# Mutating a minibinder against the arginine repressor

The target is the arginine repressor from Enterobacterales.

Target sequence: MVKKSQTTLDKEQAQLALCQQLIIGNSYRSQEHLRQAMQQHGYRDISQSTISRLLRLLGVVKVRNAKGQKIYALGPQAQPEPDVSRPIADMVVHVVHNEEFILVSVVSGYARAVARVIDHRALPEVLGVVATSNIVWIAPRDTRNILRLHRQILHTLELEPVYT

Starting binder: SEKIRQIWRLLRWQWKLVWQQWKQLTKWWKKVTTKDTKTTSKKLLKWVWKQKTKTFKKTVTDITWQFWRLIQKVLQ

Here is the predicted structure of the unmutated complex.
């Protein structure tokens, strides 16, 4: 009798999916912390070499956020929005601008959450916002005020220095 | 209008980024299929690729709708 390998494939898919969920929802500083989290979810004997392979299959990279912290994140390819919210300020990579637009780079999957935070402020100087998986574009109504808008965005995202 | 031209410049930049993301996706896929074929089943690799390309296509569609909504907002 030929035994189908669907059950084995389902188990491999579940392992990969859990790893993806953990990376999206958490800020792991090391592969060992991720391995321990996988163990707590039922993969008691999972090896470090297996973790490294899962991260390669997911396209995971290290990203330095705007606060200088290194976190594991899914690469720039599109990701679904996560079910669990992490602190928005920790998900911002950088906030830059040219003469016409502000670009907020974020950990992949969090762009819509960041865009909703910006939209909630209802800043009158914002013409509109476009969010992808890892980028939020902010179009100012008046590009002459873009430096002021940039500071407003930094404040909204909790990236301004504390006043002294 | 100048606001419409501003939106078109933003759209042009966004499509450059989409193209760069596609190139990164295909480069990553070539690396995975070269390095991991001995340790990972071909069925799992096909499934991973299908999920990633499905997500990419959904993102492209969503970007298109967001830009059309922005254009409609300006035309009012």
């Amino acid at each position: 009798m030929v035994k189908k390998s669907q059950t084995t494939l389902d188990k491999e898919q579940a392992q990969l999916a859990l790893c993806q969920q953990l990376i999206i929802g958490n800020s792991y500083r090391s592969q060992e912390h991720l391995r321990q989290a996988m163990q707590q979810h039922g993969y008691r004997d999972i090896s470090q070499s297996t973790i490294s392979r899962l991260l390669r299959l997911l396209g995971v990279v290290k990203v330095r956020n705007a606060k200088g912290q290194k976190i594991y994140a899914l690469g720039p390819q599109a990701q679904p929005e996560p079910d669990v919210s992490r602190p928005i300020a920790d998900m911002v990579v950088h906030v830059v601008h040219n003469e016409e637009f502000i670009l907020v780079s974020v950990v992949s999957g969090y762009a819509r959450a960041v865009a909703r935070v910006i939209d909630h402020r209802a800043l009158p100087e914002v013409l509109g916002v476009v969010a992808t998986s890892n980028i939020v574009w902010i179009a100012p109504r008046d590009t002459r005020n873009i430096l002021r808008l940039h500071r407003q965005i930094l404040h909204t995202l909790e990236l301004e220095p504390v006043y002294t | 209008s100048e606001k419409i031209r501003q939106i078109w410049r933003l759209l042009r930049w966004q499509w450059k980024l989409v193209w760069q993301q596609w190139k990164q996706l295909t480069k990553w896929w070539k690396k995975v299929t070269t390095k991991d074929t001995k340790t990972t089943s071909k069925k799992l690799l096909k499934w991973v690729w299908k999920q990633k390309t499905k997500t990419f296509k959904k993102t492209v569609t969503d970007i298109t709708w967001q830009f059309w909504r922005l254009i409609q907002k300006v035309l009012q």

All structures and binding effects here are model predictions, so experiments could tell a different story.

## Round 1: L44I

Following L44I, the complex is predicted to be about equally stable. In the binder's second helix, L44 rests against target L9, E12 and Q13. Isoleucine lets go of Q13 but keeps the others, so a similar hydrophobic side chain seems to be enough. The parent sequence, meaning the best design so far, keeps leucine.

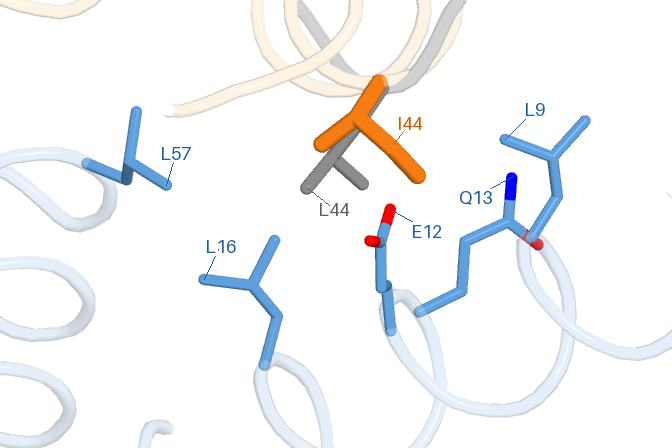
L44I with target L9, E12, Q13, L16 and L57, showing the old side chain in gray, the new one in orange and target residues in blue. Each close-up shows one of several predicted models, with close polar atoms joined by dashes; the text counts only contacts that most of the models share.

## Round 2: Q66Y

With Q66Y, the binder is expected to bind far less readily. Q66, in helix 2, lies against target V130 and A131 and hydrogen-bonds to the A131 backbone. Tyrosine cannot be placed reliably in the model. Its bulky ring may be unable to reproduce the fit and bond of the slimmer amide. Q66 stays.

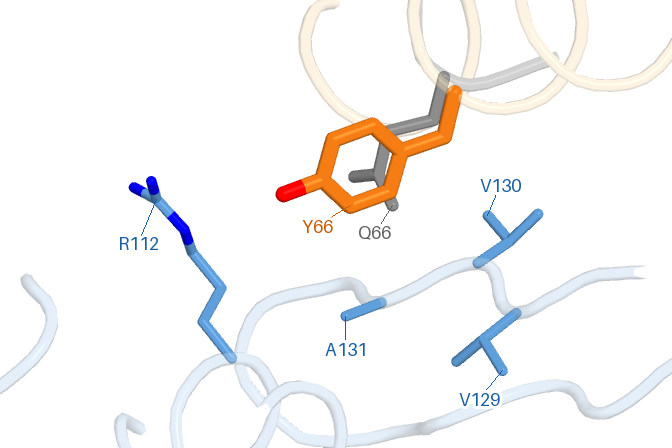
Q66Y with target R112, V129, V130 and A131.

## Round 3: F67P

Under F67P, predicted binding is worse. F67, in helix 2, contacts target V130, while the position of the proline is uncertain. Proline removes the aromatic ring and lacks the backbone NH that a helix relies on, and either could account for the loss. The mutation is dropped.

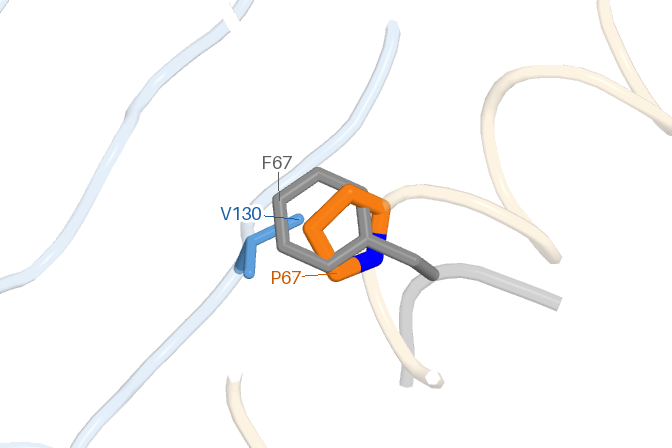
F67P with target V130.

## Round 4: L70I

Following L70I, the modelled complex is far more stable. Leucine at this helix 2 position only grazes target L127, G128 and V130, whereas isoleucine settles against L127 and G128. Branching closer to the backbone plausibly suits this strand, where glycine offers no side chain to pack against.

Elsewhere, binder Q24 and T59 gain contact with target Q77 and T132 respectively, and binder W28 hydrogen-bonds to the backbone of target L57. Binder Q6 and L10 leave target F101, and binder R9 loses its salt bridge to target E100. Part of the gain may therefore come from a shift in how the binder sits. L70I enters the parent sequence.

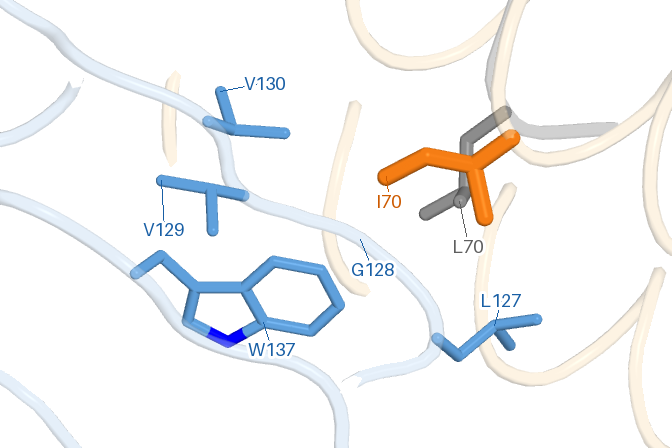
L70I with target L127, G128, V129, V130 and W137.

## Round 5: Q51K

With Q51K, the binder is predicted to bind much as before. Neither side chain at this helix 2 position keeps a lasting contact with the target, which probably explains the tolerance. Binder K52 gains a hydrogen bond to the backbone of target L58, and binder K73 meets target L127, without clear benefit. Q51 stays.

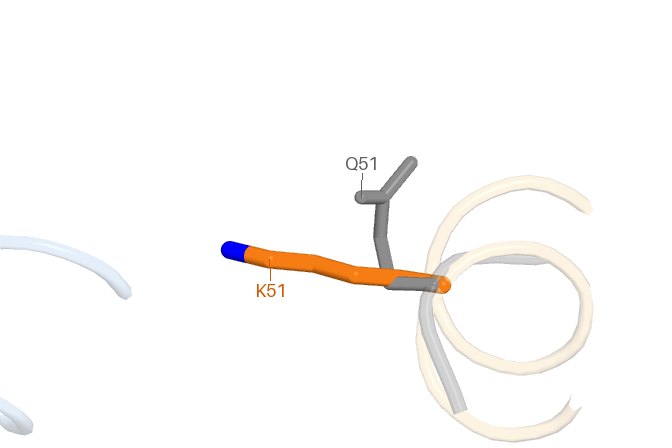
Q51K, with no target residue close enough to be drawn.

## Round 6: R12V

Under R12V, computed binding is essentially unaffected. R12, in helix 1, forms a salt bridge with target E100, while valine finds no steady partner. The bridge may be worth little, as exposed ones often are, or be offset by changes such as a new hydrogen bond from binder Q21 to target T132. The parent sequence keeps R12.

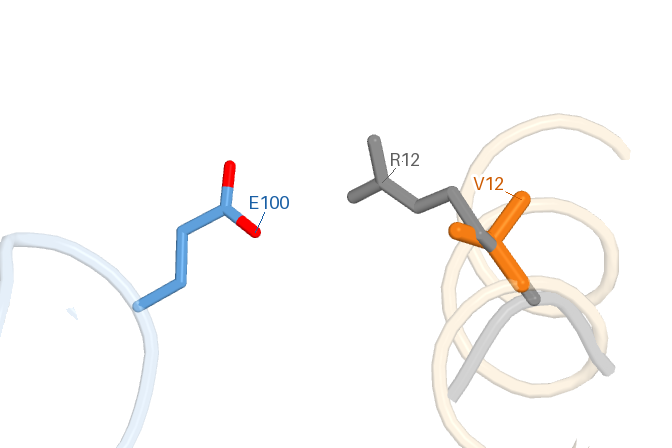
R12V with target E100.

## Round 7: F67L

Following F67L, the predicted complex is far less stable. In the current parent sequence, F67 touches both target V130 and W137. Leucine only brushes V130 and misses W137. Hydrophobicity alone is apparently insufficient here, and the reach and flat face of the ring probably matter. F67 stays.

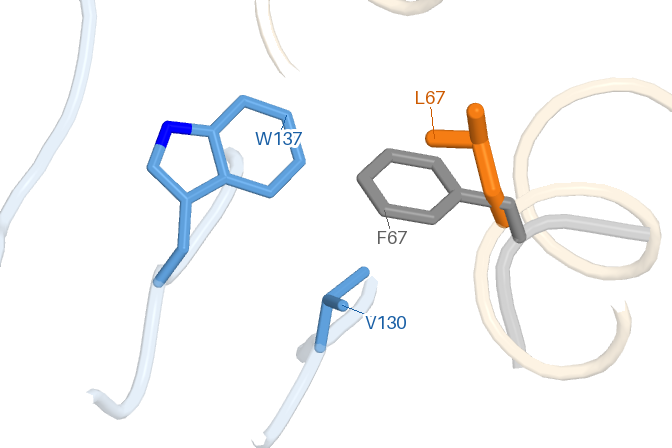
F67L with target V130 and W137.

## Round 8: K73W

With K73W, the binder is modelled as binding far less readily. K73, near the end of helix 2, hydrogen-bonds to the backbone of target L127. Tryptophan has no dependable placement, so the explanation is tentative: a large, rigid ring may not fit where a flexible lysine reaches the backbone. The mutation is dropped.

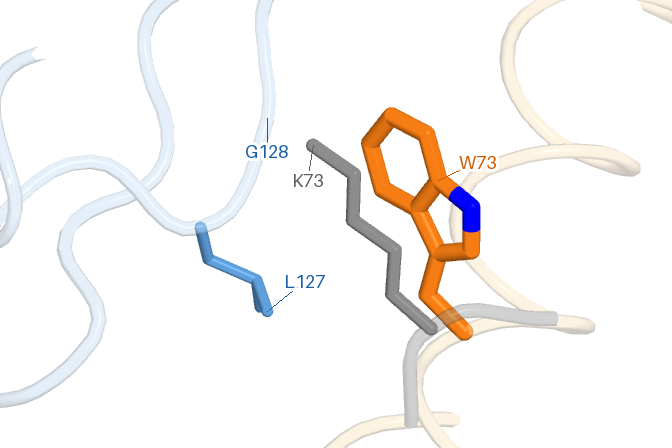
K73W with target L127 and G128.

## Round 9: F67W

Under F67W, expected binding is worse. Tryptophan keeps the contacts with target V130 and W137, which may be why it costs less than leucine did. However, binder Q24 leaves target Q77, and binder W28 loses its bond to the backbone of target L57. The larger ring perhaps nudges the binder out of position. Phenylalanine is retained.

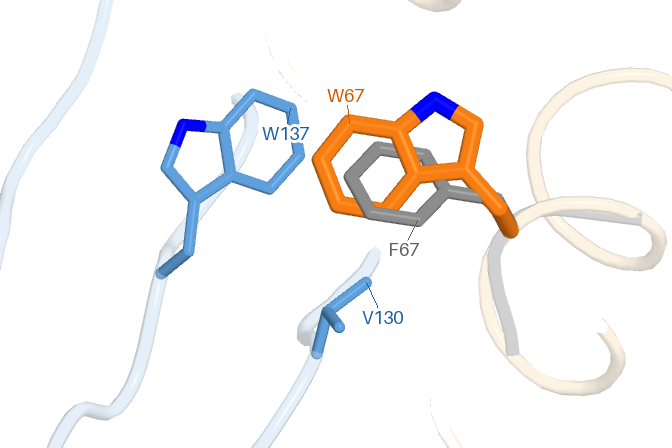
F67W with target V130 and W137.

## Round 10: Q21E

Following Q21E, the complex is computed to be more stable. Q21, in helix 1, leans on target T132, while glutamate hydrogen-bonds to both the backbone and side chain of target S133. A carboxylate is a strong acceptor, which likely suits the backbone NH and serine hydroxyl of this loop.

Binder Q24 also gains a hydrogen bond to target N134, and binder K52 bonds to the backbone of target Q77 and contacts target A78. Q21E joins L70I in the parent sequence.

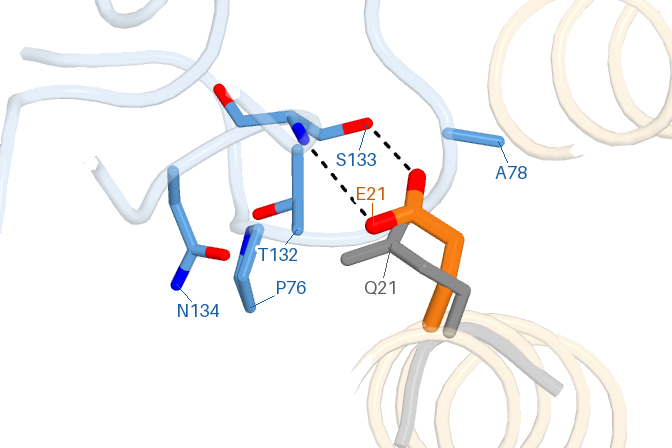
Q21E with target P76, A78, T132, S133 and N134.

## Round 11: Q51K

With Q51K on the updated parent sequence, the binder is expected to bind about as readily as before. Position 51 again has no lasting target contact with either side chain. The bond from binder Q24 to target N134 disappears at no evident cost, suggesting that it was not the main benefit of Q21E. Q51 stays.

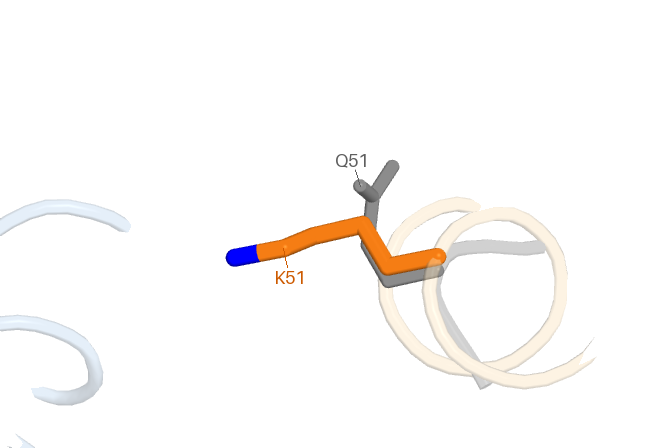
Q51K, with no target residue near enough to show.

## Round 12: L44K

Under L44K, modelled binding is worse. Lysine keeps contact with target E12 but trades target L9 and Q13 for L16 and L57. Binder D36 loses its salt bridge to target R56, and binder K52 loses its backbone bond to target Q77 and its contact with A78.

Leucine and isoleucine both reach target L9 and fare alike, so this site seems to prefer a branched, nonpolar side chain, despite the acidic target E12 nearby. L44 stays.

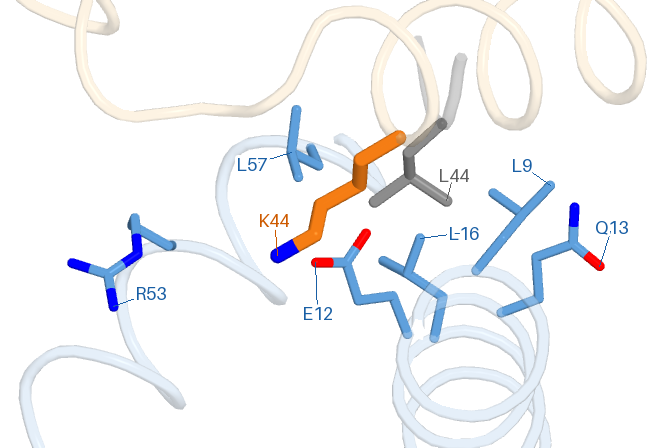
L44K with target L9, E12, Q13, L16, R53 and L57.

## Round 13: Q20K

Following Q20K, predicted stability is about the same. Glutamine and lysine at this helix 1 position both merely skim target I135, so the added charge probably has little to act on. The parent sequence is unchanged.

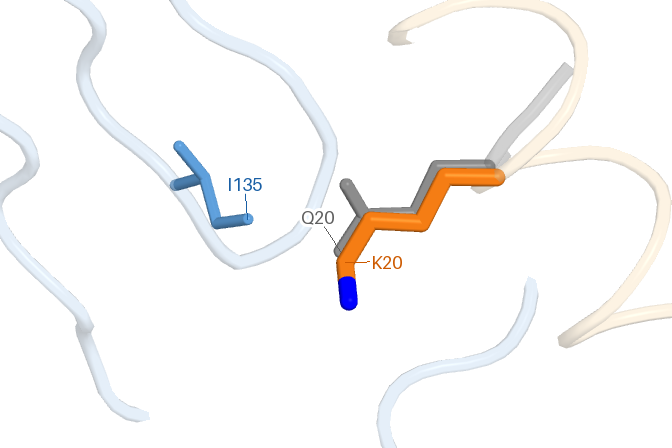
Q20K with target I135.

## Round 14: F56W

With F56W, the binder is computed to bind much as it did. Either ring at this helix 2 position makes only glancing contact with target A78, so the extra bulk appears to go unused. Binder E21 gains contacts with target T132 and S133, possibly balancing those lost between binder K52 and target Q77 and A78, and between binder T59 and target R112. F56 stays.

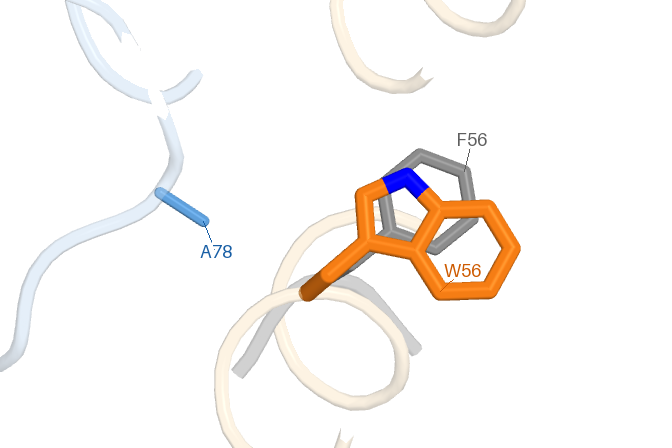
F56W with target A78.

## Round 15: D62W

Under D62W, predicted binding is about the same. D62, in helix 2, forms a salt bridge with target R112, and tryptophan lies against that same arginine. Aromatic rings pair well with arginine, which may make up for the lost bridge and the lost hydrogen bonds from binder K52 and T59. The mutation is not carried forward.

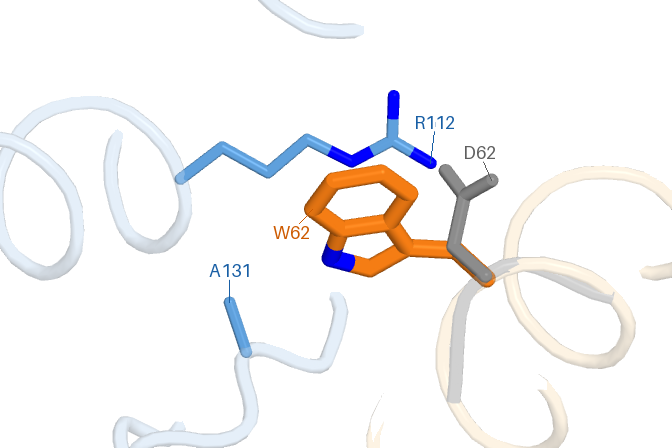
D62W with target R112 and A131.

## Round 16: I70L

Following I70L, the modelled complex is far less stable. The restored leucine touches target L127 but gives up G128. Some starting contacts return, including binder L10 with target F101, while binder L17 leaves target T132 and binder E21 loses its bond to the backbone of target S133. This mirrors round 4 and supports the idea that side-chain shape at position 70 influences how the whole binder sits. I70 stays.

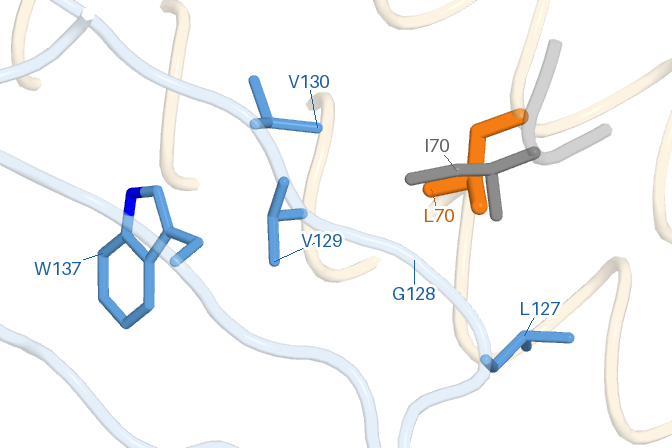
I70L with target L127, G128, V129, V130 and W137.

## What this target wants from a binder

The best design overall is Q21E+L70I, predicted to bind far better than the starting binder, with a confidently modelled interface.

Final sequence: SEKIRQIWRLLRWQWKLVWQEWKQLTKWWKKVTTKDTKTTSKKLLKWVWKQKTKTFKKTVTDITWQFWRIIQKVLQ

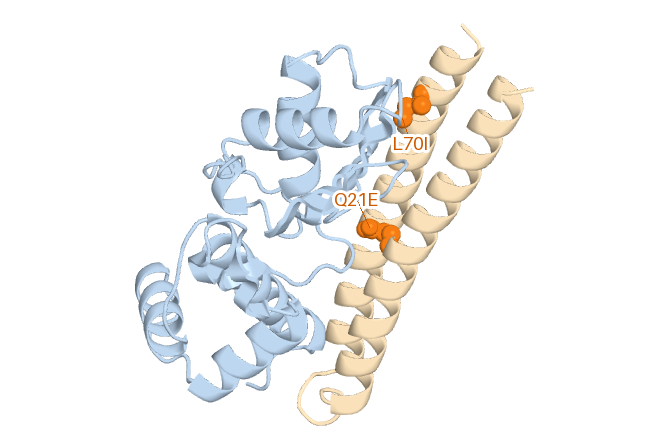
The whole final complex, with the target in pale blue, the binder in pale orange and the Q21E+L70I side chains as orange spheres.

The predictions favor a close fit between the end of binder helix 2 and the target strands bearing L127 to A131 and W137. On the binder, that means isoleucine at 70, phenylalanine at 67, and the slender Q66 and K73 to hydrogen-bond with the target backbone. They also favor glutamate at binder position 21, facing target S133, and leucine or isoleucine at 44, against target L9. Binder positions 12, 20, 51, 56 and 62 tolerate the mutations tried, without predicted gain.

The predictions argue against tyrosine at 66, tryptophan at 73, lysine at 44, and proline, leucine or tryptophan at 67. They also strongly disfavor leucine at 70, where simply moving a methyl group has a large effect on computed binding.